# Reshaping a nanobody against elongation factor 1-beta

The target is elongation factor 1-beta from the TACK group of archaea, possibly a single domain of it.

Target sequence: MSKVLIRIRILPTETSVDLKELASRISTALKGIADVIRTVEEPIAFGLSALIVDLVMDEREGGTYDIEQTLSSVDGIGELDIVRVSLLSGA

Starting nanobody, numbered sequentially like the target: EVQLVESGGGQVETGGSLRLSCQASGSLLDIEFMAWFRQRPGKEREFVATIYTDPPQITYGSSVKGRFTISRDNAKSTVYLQMNSLKPEDTAVYYCYAKKGDTDSWGQGTQVTVSS

Backbone model:
Amino acid sequence: MSKVLIRIRILPTETSVDLKELASRISTALKGIADVIRTVEEPIAFGLSALIVDLVMDEREGGTYDIEQTLSSVDGIGELDIVRVSLLSGA
Amino acid sequence: EVQLVESGGGQVETGGSLRLSCQASGSLLDIEFMAWFRQRPGKEREFVATIYTDPPQITYGSSVKGRFTISRDNAKSTVYLQMNSLKPEDTAVYYCYAKKGDTDSWGQGTQVTVSS
Repeated sequence: MSKVLIRIRILPTETSVDLKELASRISTALKGIADVIRTVEEPIAFGLSALIVDLVMDEREGGTYDIEQTLSSVDGIGELDIVRVSLLSGA
Repeated sequence: EVQLVESGGGQVETGGSLRLSCQASGSLLDIEFMAWFRQRPGKEREFVATIYTDPPQITYGSSVKGRFTISRDNAKSTVYLQMNSLKPEDTAVYYCYAKKGDTDSWGQGTQVTVSS
């Protein structure tokens, strides 16, 4: 089964959201669906940072939709964008 | 494009330690990230650990966090996986992976067997 690498960009609902806690909530929500392999806080403006998340999951139809649906219930996510999808070729 | 050669697998008793190595052709600085995956008997490949080049970041799968350590030696073009406190459920073929631009590479895998 091929794996895909997906990069998502998340803007918190407000600057007071703790991004380390948000990253933890995201990882917990994705258990069984995808492995979170990187979280990076990217400054945007004074006091506001985006959370950049790289995750790996099995390649399947509707995979990016499943990520969006699963994360739709996570408190603190204001906007979520899929910014990269790359196939990890199997051996 | 990137050639990956794993080594260091073998058999060890529960509670033991092993260190896996993955030597890459070329400079690790040109590689976006390297990772270890494993395939346990009858299971799909699963994420174990990753090490990103820039910005540097290390992440572990939940089942190995606190027991396994990924590291790199740029001079030797090698990534390591130090596995401590091994359990029978760690028995698997361990694969090294590298992502460089639009290309990716897998090693051939190295067997780790943890006996009771």

All structures and changes in binding here are a computer model's predictions, not measurements.

## The CDR loops at target Ile37, Arg38 and Ser89

What happens when the binder's phenylalanine 33 goes to glutamate, tyrosine 52 to aspartate and proline 55 to aspartate?

Result: The trio is predicted to be severely damaging, leaving no reliable pose. In the starting design, the first incumbent, Phe33 in CDR1 rests on target Leu5 and Ile37. In CDR2, Tyr52 touches target Ile37 and Arg38 and hydrogen-bonds to target Asp54, while Pro55 meets target Arg38. Charge beside greasy side chains is probably costly, but no one replacement can be blamed.

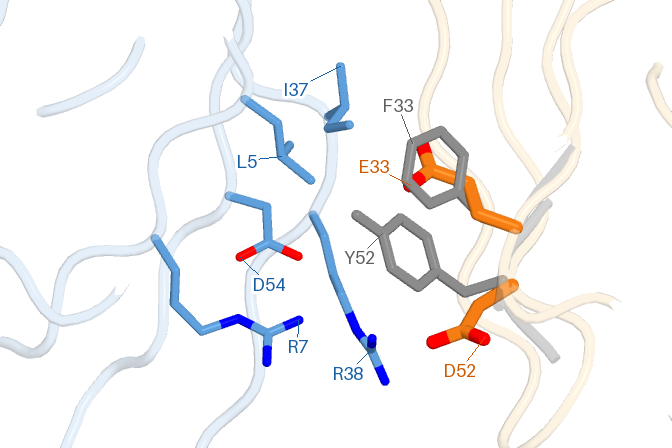
Tyrosine 52 to aspartate and phenylalanine 33 to glutamate, overlaid on the earlier pose near target Leu5, Ile37 and Arg38, with old side chains gray, new ones orange and target residues blue. The close-ups each come from a single predicted structure, whose polar contacts are dashed; the text counts only contacts that most of the models share.

How does changing the binder's aspartate 104 to isoleucine fare?

Result: The modelled interaction gets much weaker, with no dependable placement. Asp104 in CDR3 lies against target Leu88 and Ser89, hydrogen-bonding to both the side chain and backbone of the serine. Isoleucine's side chain cannot form such bonds, which may explain the loss.

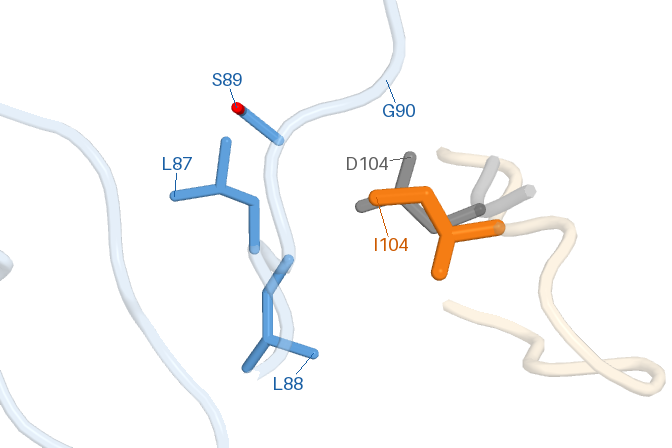
Aspartate 104 to isoleucine, beside target Leu88, Ser89 and Gly90.

What about taking the binder's glutamine 57 to aspartate and aspartate 104 to tryptophan?

Result: This mutant is far inferior by the score, and its pose is uncertain. Gln57 in CDR2 leans on target Arg38 and hydrogen-bonds to the backbone of target Thr39, which a shorter aspartate may not reach. Removing Asp104 again could also be enough to account for the drop.

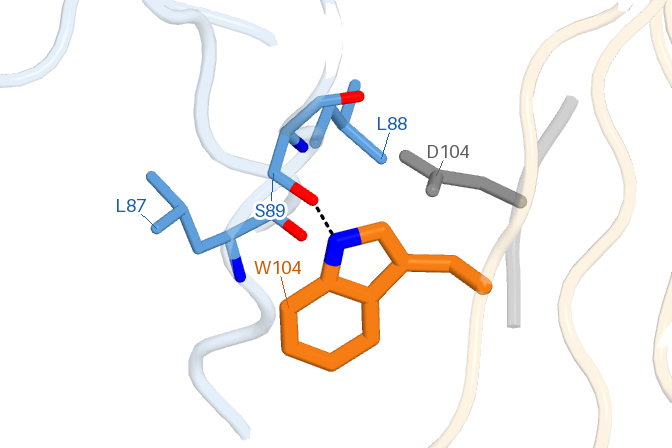
Aspartate 104 to tryptophan, beside target Leu87, Leu88 and Ser89.

Does CDR2 accept proline 55 to lysine together with glutamine 57 to asparagine?

Result: The pair is expected to reduce affinity sharply, and no convincing complex forms. Both original residues touch target Arg38, and Pro55 also bonds to it through the backbone. Lysine may repel that arginine and loosen the loop, while asparagine shortens the reach toward target Thr39.

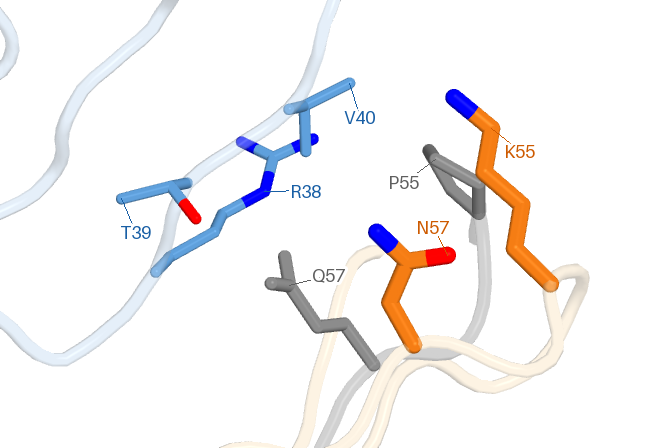
Glutamine 57 to asparagine and proline 55 to lysine, near target Arg38, Thr39 and Val40.

What follows from changing the binder's glutamate 32 to valine, tyrosine 52 to serine and threonine 59 to isoleucine?

Result: The modelled interaction weakens greatly and loses its defined pose. Glu32 in CDR1 forms salt bridges with target Arg7 and Arg84, and Thr59 in CDR2 touches target Ile37 and hydrogen-bonds to its backbone. This mutant removes that charge, that hydroxyl and the Tyr52 ring at once, so the cause stays open.

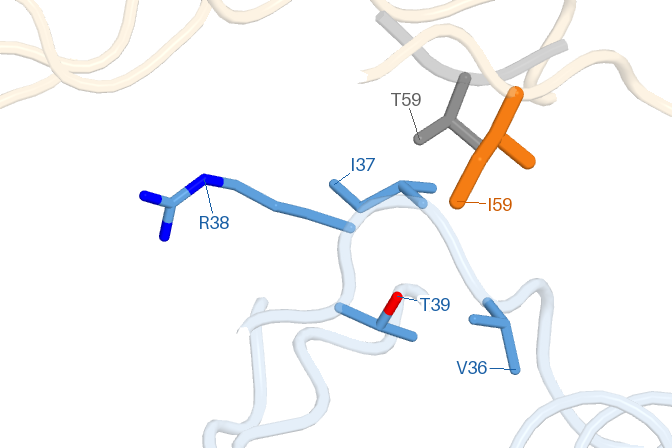
Threonine 59 to isoleucine, alongside target Val36, Ile37, Arg38 and Thr39.

What does the binder's tyrosine 52 to proline do alone?

Result: It is predicted to be very damaging, and the nanobody cannot be placed with confidence. Proline offers no obvious substitute for the tyrosine's contacts with target Ile37, Arg38 and Asp54, and its rigid backbone may distort CDR2.

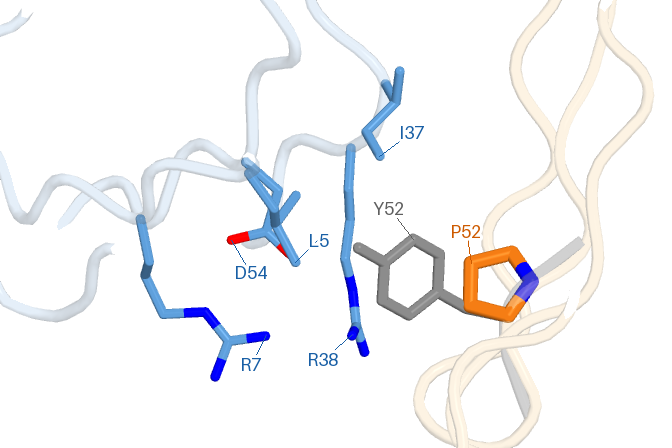
Tyrosine 52 to proline, overlaid on the earlier pose near target Ile37, Arg38 and Asp54.

## CDR3 at target Leu88, and the loops facing the arginines

How does CDR3 respond to tyrosine 97 to phenylalanine plus lysine 99 to tryptophan?

Result: This mutant is superior by the score and becomes the incumbent, so both replacements carry forward. Phe97 keeps the tyrosine's contact with target Leu88. Lys99 only grazes target Ser86 and Leu87, whereas Trp99 settles against target Leu5, Ser86 and Leu88. A broad ring plausibly suits those leucines, although the replacements are not tested separately here. Elsewhere, binder Thr50 gains a hydrogen bond to the backbone of target Ile37, and binder Trp106 loses its bond to target Ser89.

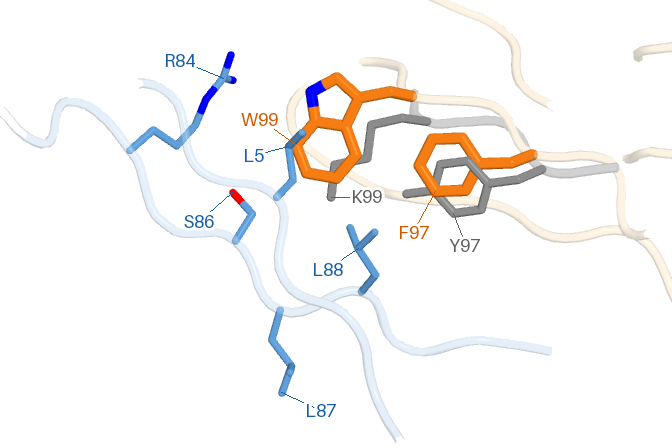
Lysine 99 to tryptophan and tyrosine 97 to phenylalanine, near target Leu5, Ser86 and Leu88.

What if the binder's tryptophan 99 goes to valine?

Result: Predicted affinity falls steeply, and the pose becomes unreliable. Valine is hydrophobic too, but probably too short to span target Leu5, Ser86 and Leu88. The earlier lysine holds a pose with little contact, so lost packing may not be the whole story.

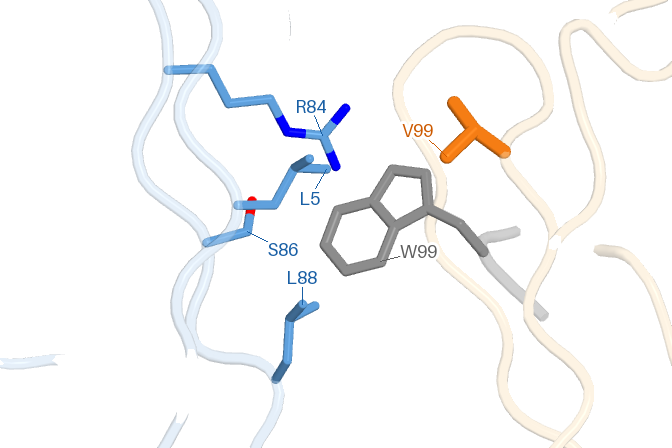
Tryptophan 99 to valine, facing target Leu5, Ser86 and Leu88.

What is the effect of the binder's glutamate 32 to aspartate with its aspartate 54 to glutamine?

Result: Together they are predicted to be highly damaging, giving no trustworthy complex. In the incumbent, Glu32 pairs with target Arg7, and binder Asp54 in CDR2 hydrogen-bonds through its backbone to target Arg38. The first replacement shortens an acid and the other removes one, so either might disturb the fit to these arginines.

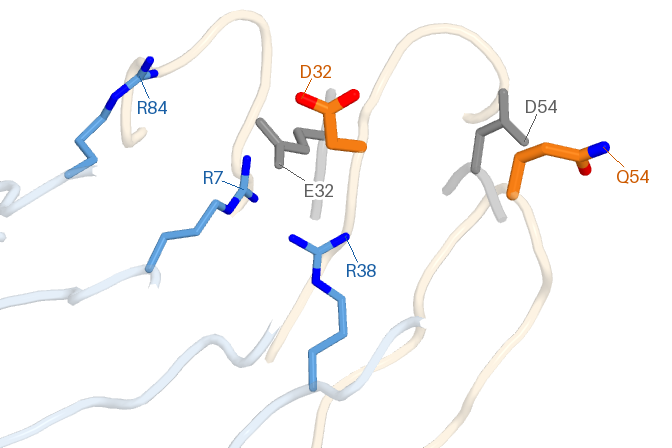
Glutamate 32 to aspartate and aspartate 54 to glutamine, near target Arg7, Arg38 and Arg84.

How about returning the binder's phenylalanine 97 to tyrosine while changing tryptophan 99 to leucine?

Result: By the score this is far inferior, with no settled pose. Both incumbent rings touch target Leu88. Since Tyr97 is compatible with a pose in the starting design, suspicion falls on Leu99, which has less surface than tryptophan to offer.

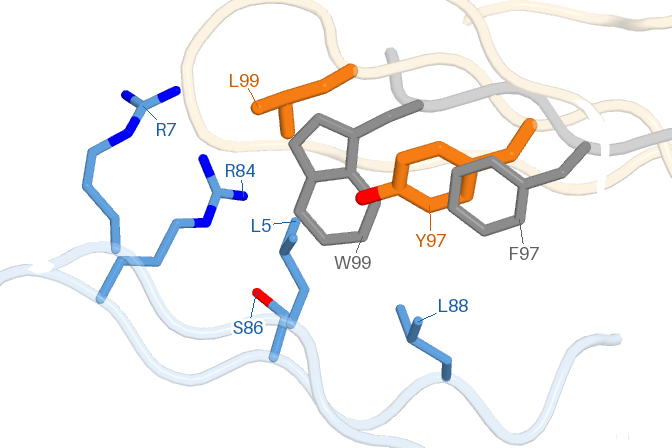
Tryptophan 99 to leucine and phenylalanine 97 to tyrosine, near target Leu5, Ser86 and Leu88.

And the binder's tryptophan 99 to threonine?

Result: The modelled interaction again becomes much weaker and the placement doubtful. Threonine could in principle hydrogen-bond to target Ser86, but it is small and branched like valine, and probably leaves target Leu5 and Leu88 poorly covered.

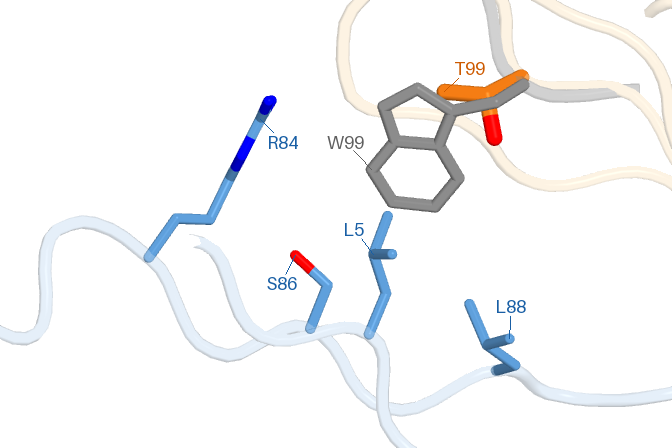
Tryptophan 99 to threonine, overlaid on the earlier pose by target Leu5, Ser86 and Leu88.

## CDR1 and CDR2 along the target's Ile37 strand

What comes of changing the binder's threonine 59 to aspartate?

Result: The replacement is predicted to be tolerated, scoring about level with the incumbent, and is not kept. Asp59 still touches target Ile37 but lacks the threonine's hydrogen bond to its backbone. That bond appears dispensable in this setting.

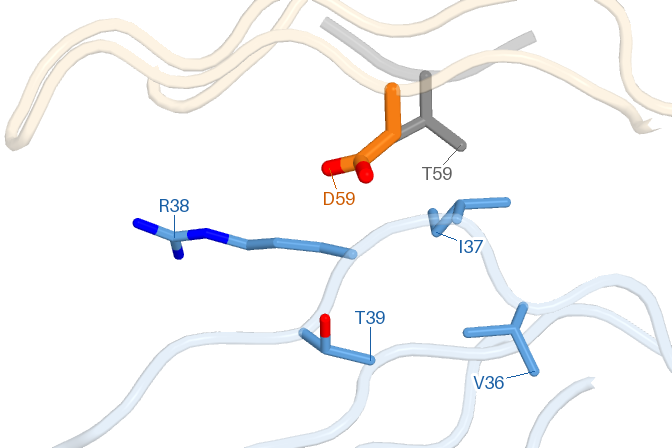
Threonine 59 to aspartate, alongside target Val36, Ile37, Arg38 and Thr39.

Does the binder's phenylalanine 33 to tyrosine make a difference?

Result: It is expected to reduce affinity greatly, and no credible pose remains. Phe33 sits against target Leu5 and Ile37, and tyrosine adds only a hydroxyl. The likely problem is a polar group crowded into a greasy spot without a partner.

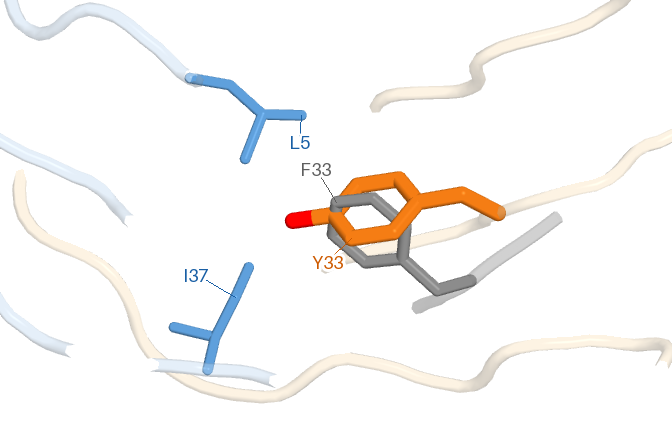
Phenylalanine 33 to tyrosine, against target Leu5 and Ile37.

Where does the binder's glutamine 57 to tryptophan lead?

Result: The modelled interaction gets stronger, and this mutant takes over as incumbent. Trp57 gives up the hydrogen bond to target Thr39 but keeps contact with target Arg38, whose long, flat-ended side chain can suit an aromatic ring. Nearby, binder Tyr52 gains packing against target Ile37 and Asp54, and binder Pro55 bonds to target Arg38 through its backbone, while the Thr50 hydrogen bond disappears. Some of the benefit may come from this resettling of CDR2.

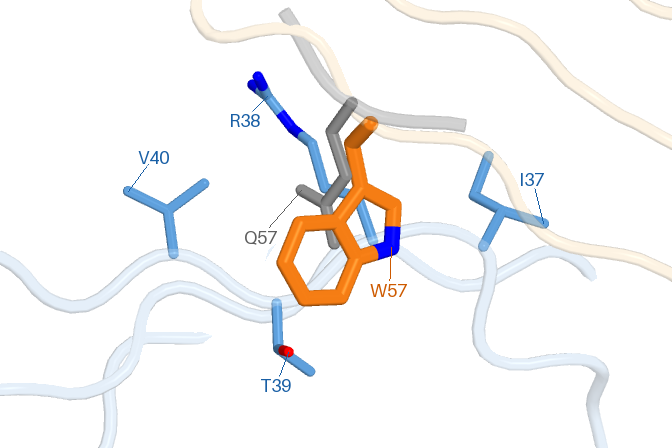
Glutamine 57 to tryptophan, near target Ile37, Arg38, Thr39 and Val40.

What happens with the binder's tyrosine 52 to glycine?

Result: This replacement is predicted to be strongly damaging. A pose survives, but Gly52 makes no lasting contact where tyrosine meets target Ile37, Arg38 and Asp54. Binder Phe33 also lets go of target Leu5, and binder Thr50 no longer packs against target Ile37. New salt bridges, from binder Glu32 to target Arg38 and binder Glu44 to target Lys3, apparently cannot make up for the gap.

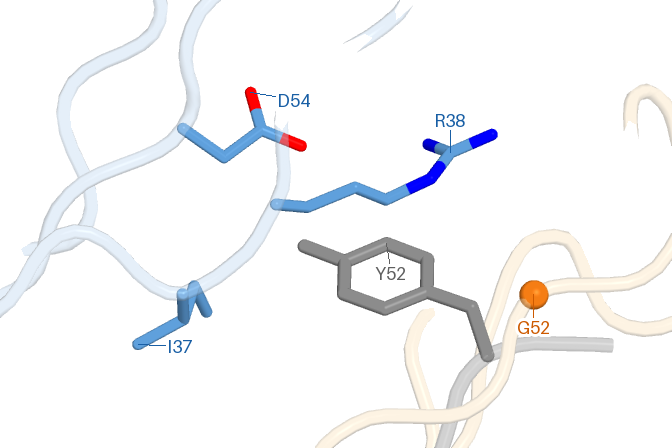
Tyrosine 52 to glycine, facing target Ile37, Arg38 and Asp54.

How does the binder fare with phenylalanine 33 to tyrosine, tyrosine 52 to threonine and proline 55 to asparagine?

Result: The combination is far inferior by the score and yields no reliable complex. Tyr33 is already predicted to be damaging alone and may suffice as an explanation. The mutant also gives up the Tyr52 ring at target Ile37 and Arg38, along with the proline that now touches target Val40.

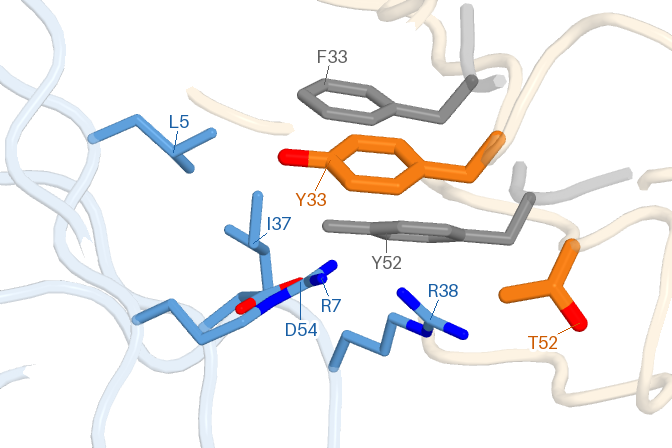
Phenylalanine 33 to tyrosine and tyrosine 52 to threonine, near target Leu5, Ile37 and Arg38.

What about the binder's leucine 29 to serine, tyrosine 52 to aspartate and threonine 53 to asparagine?

Result: These are expected to enhance affinity, and all three pass into a new incumbent. Asp52 trades the tyrosine's wider contacts for packing and a salt bridge with target Arg38. Binder Glu32 also pairs with that arginine and moves away from the like charge of target Asp54, while binder Phe33 shifts from target Leu5 to Arg38.

Positions 29 in CDR1 and 53 in CDR2 make no lasting target contact before or after. The salt bridge is therefore a tempting explanation, though no mutant isolates it. Asp52 also appears in the very first mutant, with a far poorer prediction, so its surroundings seem to matter.

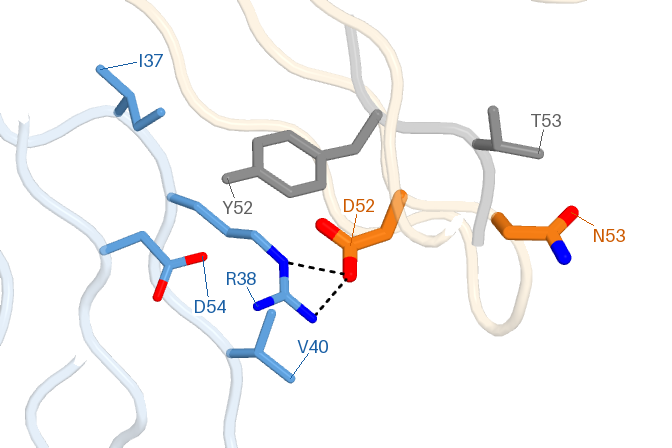
Tyrosine 52 to aspartate and threonine 53 to asparagine, near target Ile37, Arg38, Val40 and Asp54.

What does the binder's methionine 34 to isoleucine change?

Result: The modelled interaction is essentially unchanged, and the incumbent stays. Neither side chain at this CDR1 position keeps contact with the target, which fits a neutral exchange of hydrophobic residues.

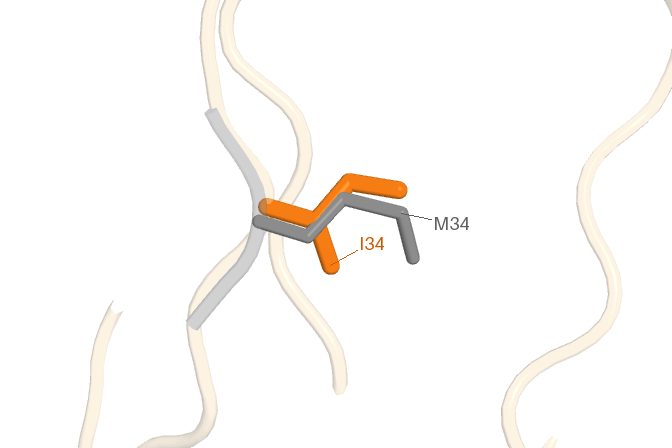
Methionine 34 to isoleucine, with no target residue close enough to draw.

## The whole interface

The best design overall carries Ser29, Asp52, Asn53, Trp57, Phe97 and Trp99. It is far superior to the start by the score, and its interface is predicted with confidence.

Final nanobody: EVQLVESGGGQVETGGSLRLSCQASGSLSDIEFMAWFRQRPGKEREFVATIDNDPPWITYGSSVKGRFTISRDNAKSTVYLQMNSLKPEDTAVYYCFAWKGDTDSWGQGTQVTVSS

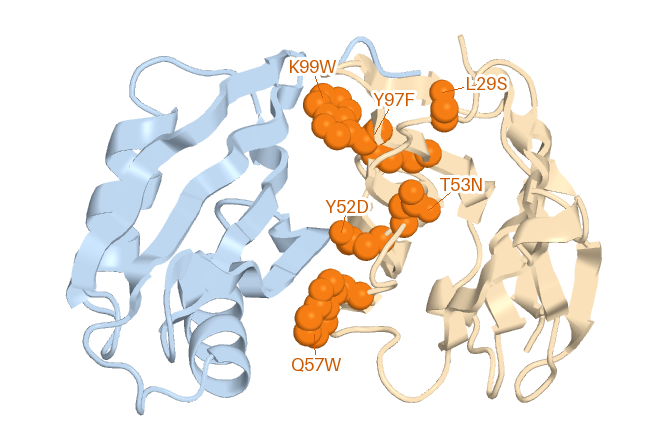
The final complex, with the target pale blue, the binder pale orange and side chains that differ from the start as orange spheres.

The predictions favor a binder that grips two regions of this target. Around target Ile37 and Arg38, they favor hydrophobic packing with acids close by. Binder Phe33 touches both residues, framework Phe37 and Phe47 add cover for the isoleucine, and Glu32 and Asp52 pair with the arginine. Glu32 also reaches target Arg7. Position 57 does well with a large aromatic, which in the final model lies against target Val40 and Glu41.

Toward the end of the target chain, the predictions favor tryptophan at binder position 99, spanning target Leu5, Ser86 and Leu88. Binder Asp104 supplies hydrogen bonds to target Ser89 and Gly90, and framework Trp106 covers target Gly90 and Ala91. Salt bridges from binder Asp102 to target Arg84 and binder Glu44 to target Lys3 complete the modelled interface, though neither is tested by replacement.

The predictions argue against a hydroxyl on binder Phe33, small branched side chains at 99, a hydrophobic replacement for Asp104, and glycine or proline at 52, where the favored residues both engage target Arg38. Binder positions 34 and 59 look more forgiving, each on the evidence of one neutral replacement.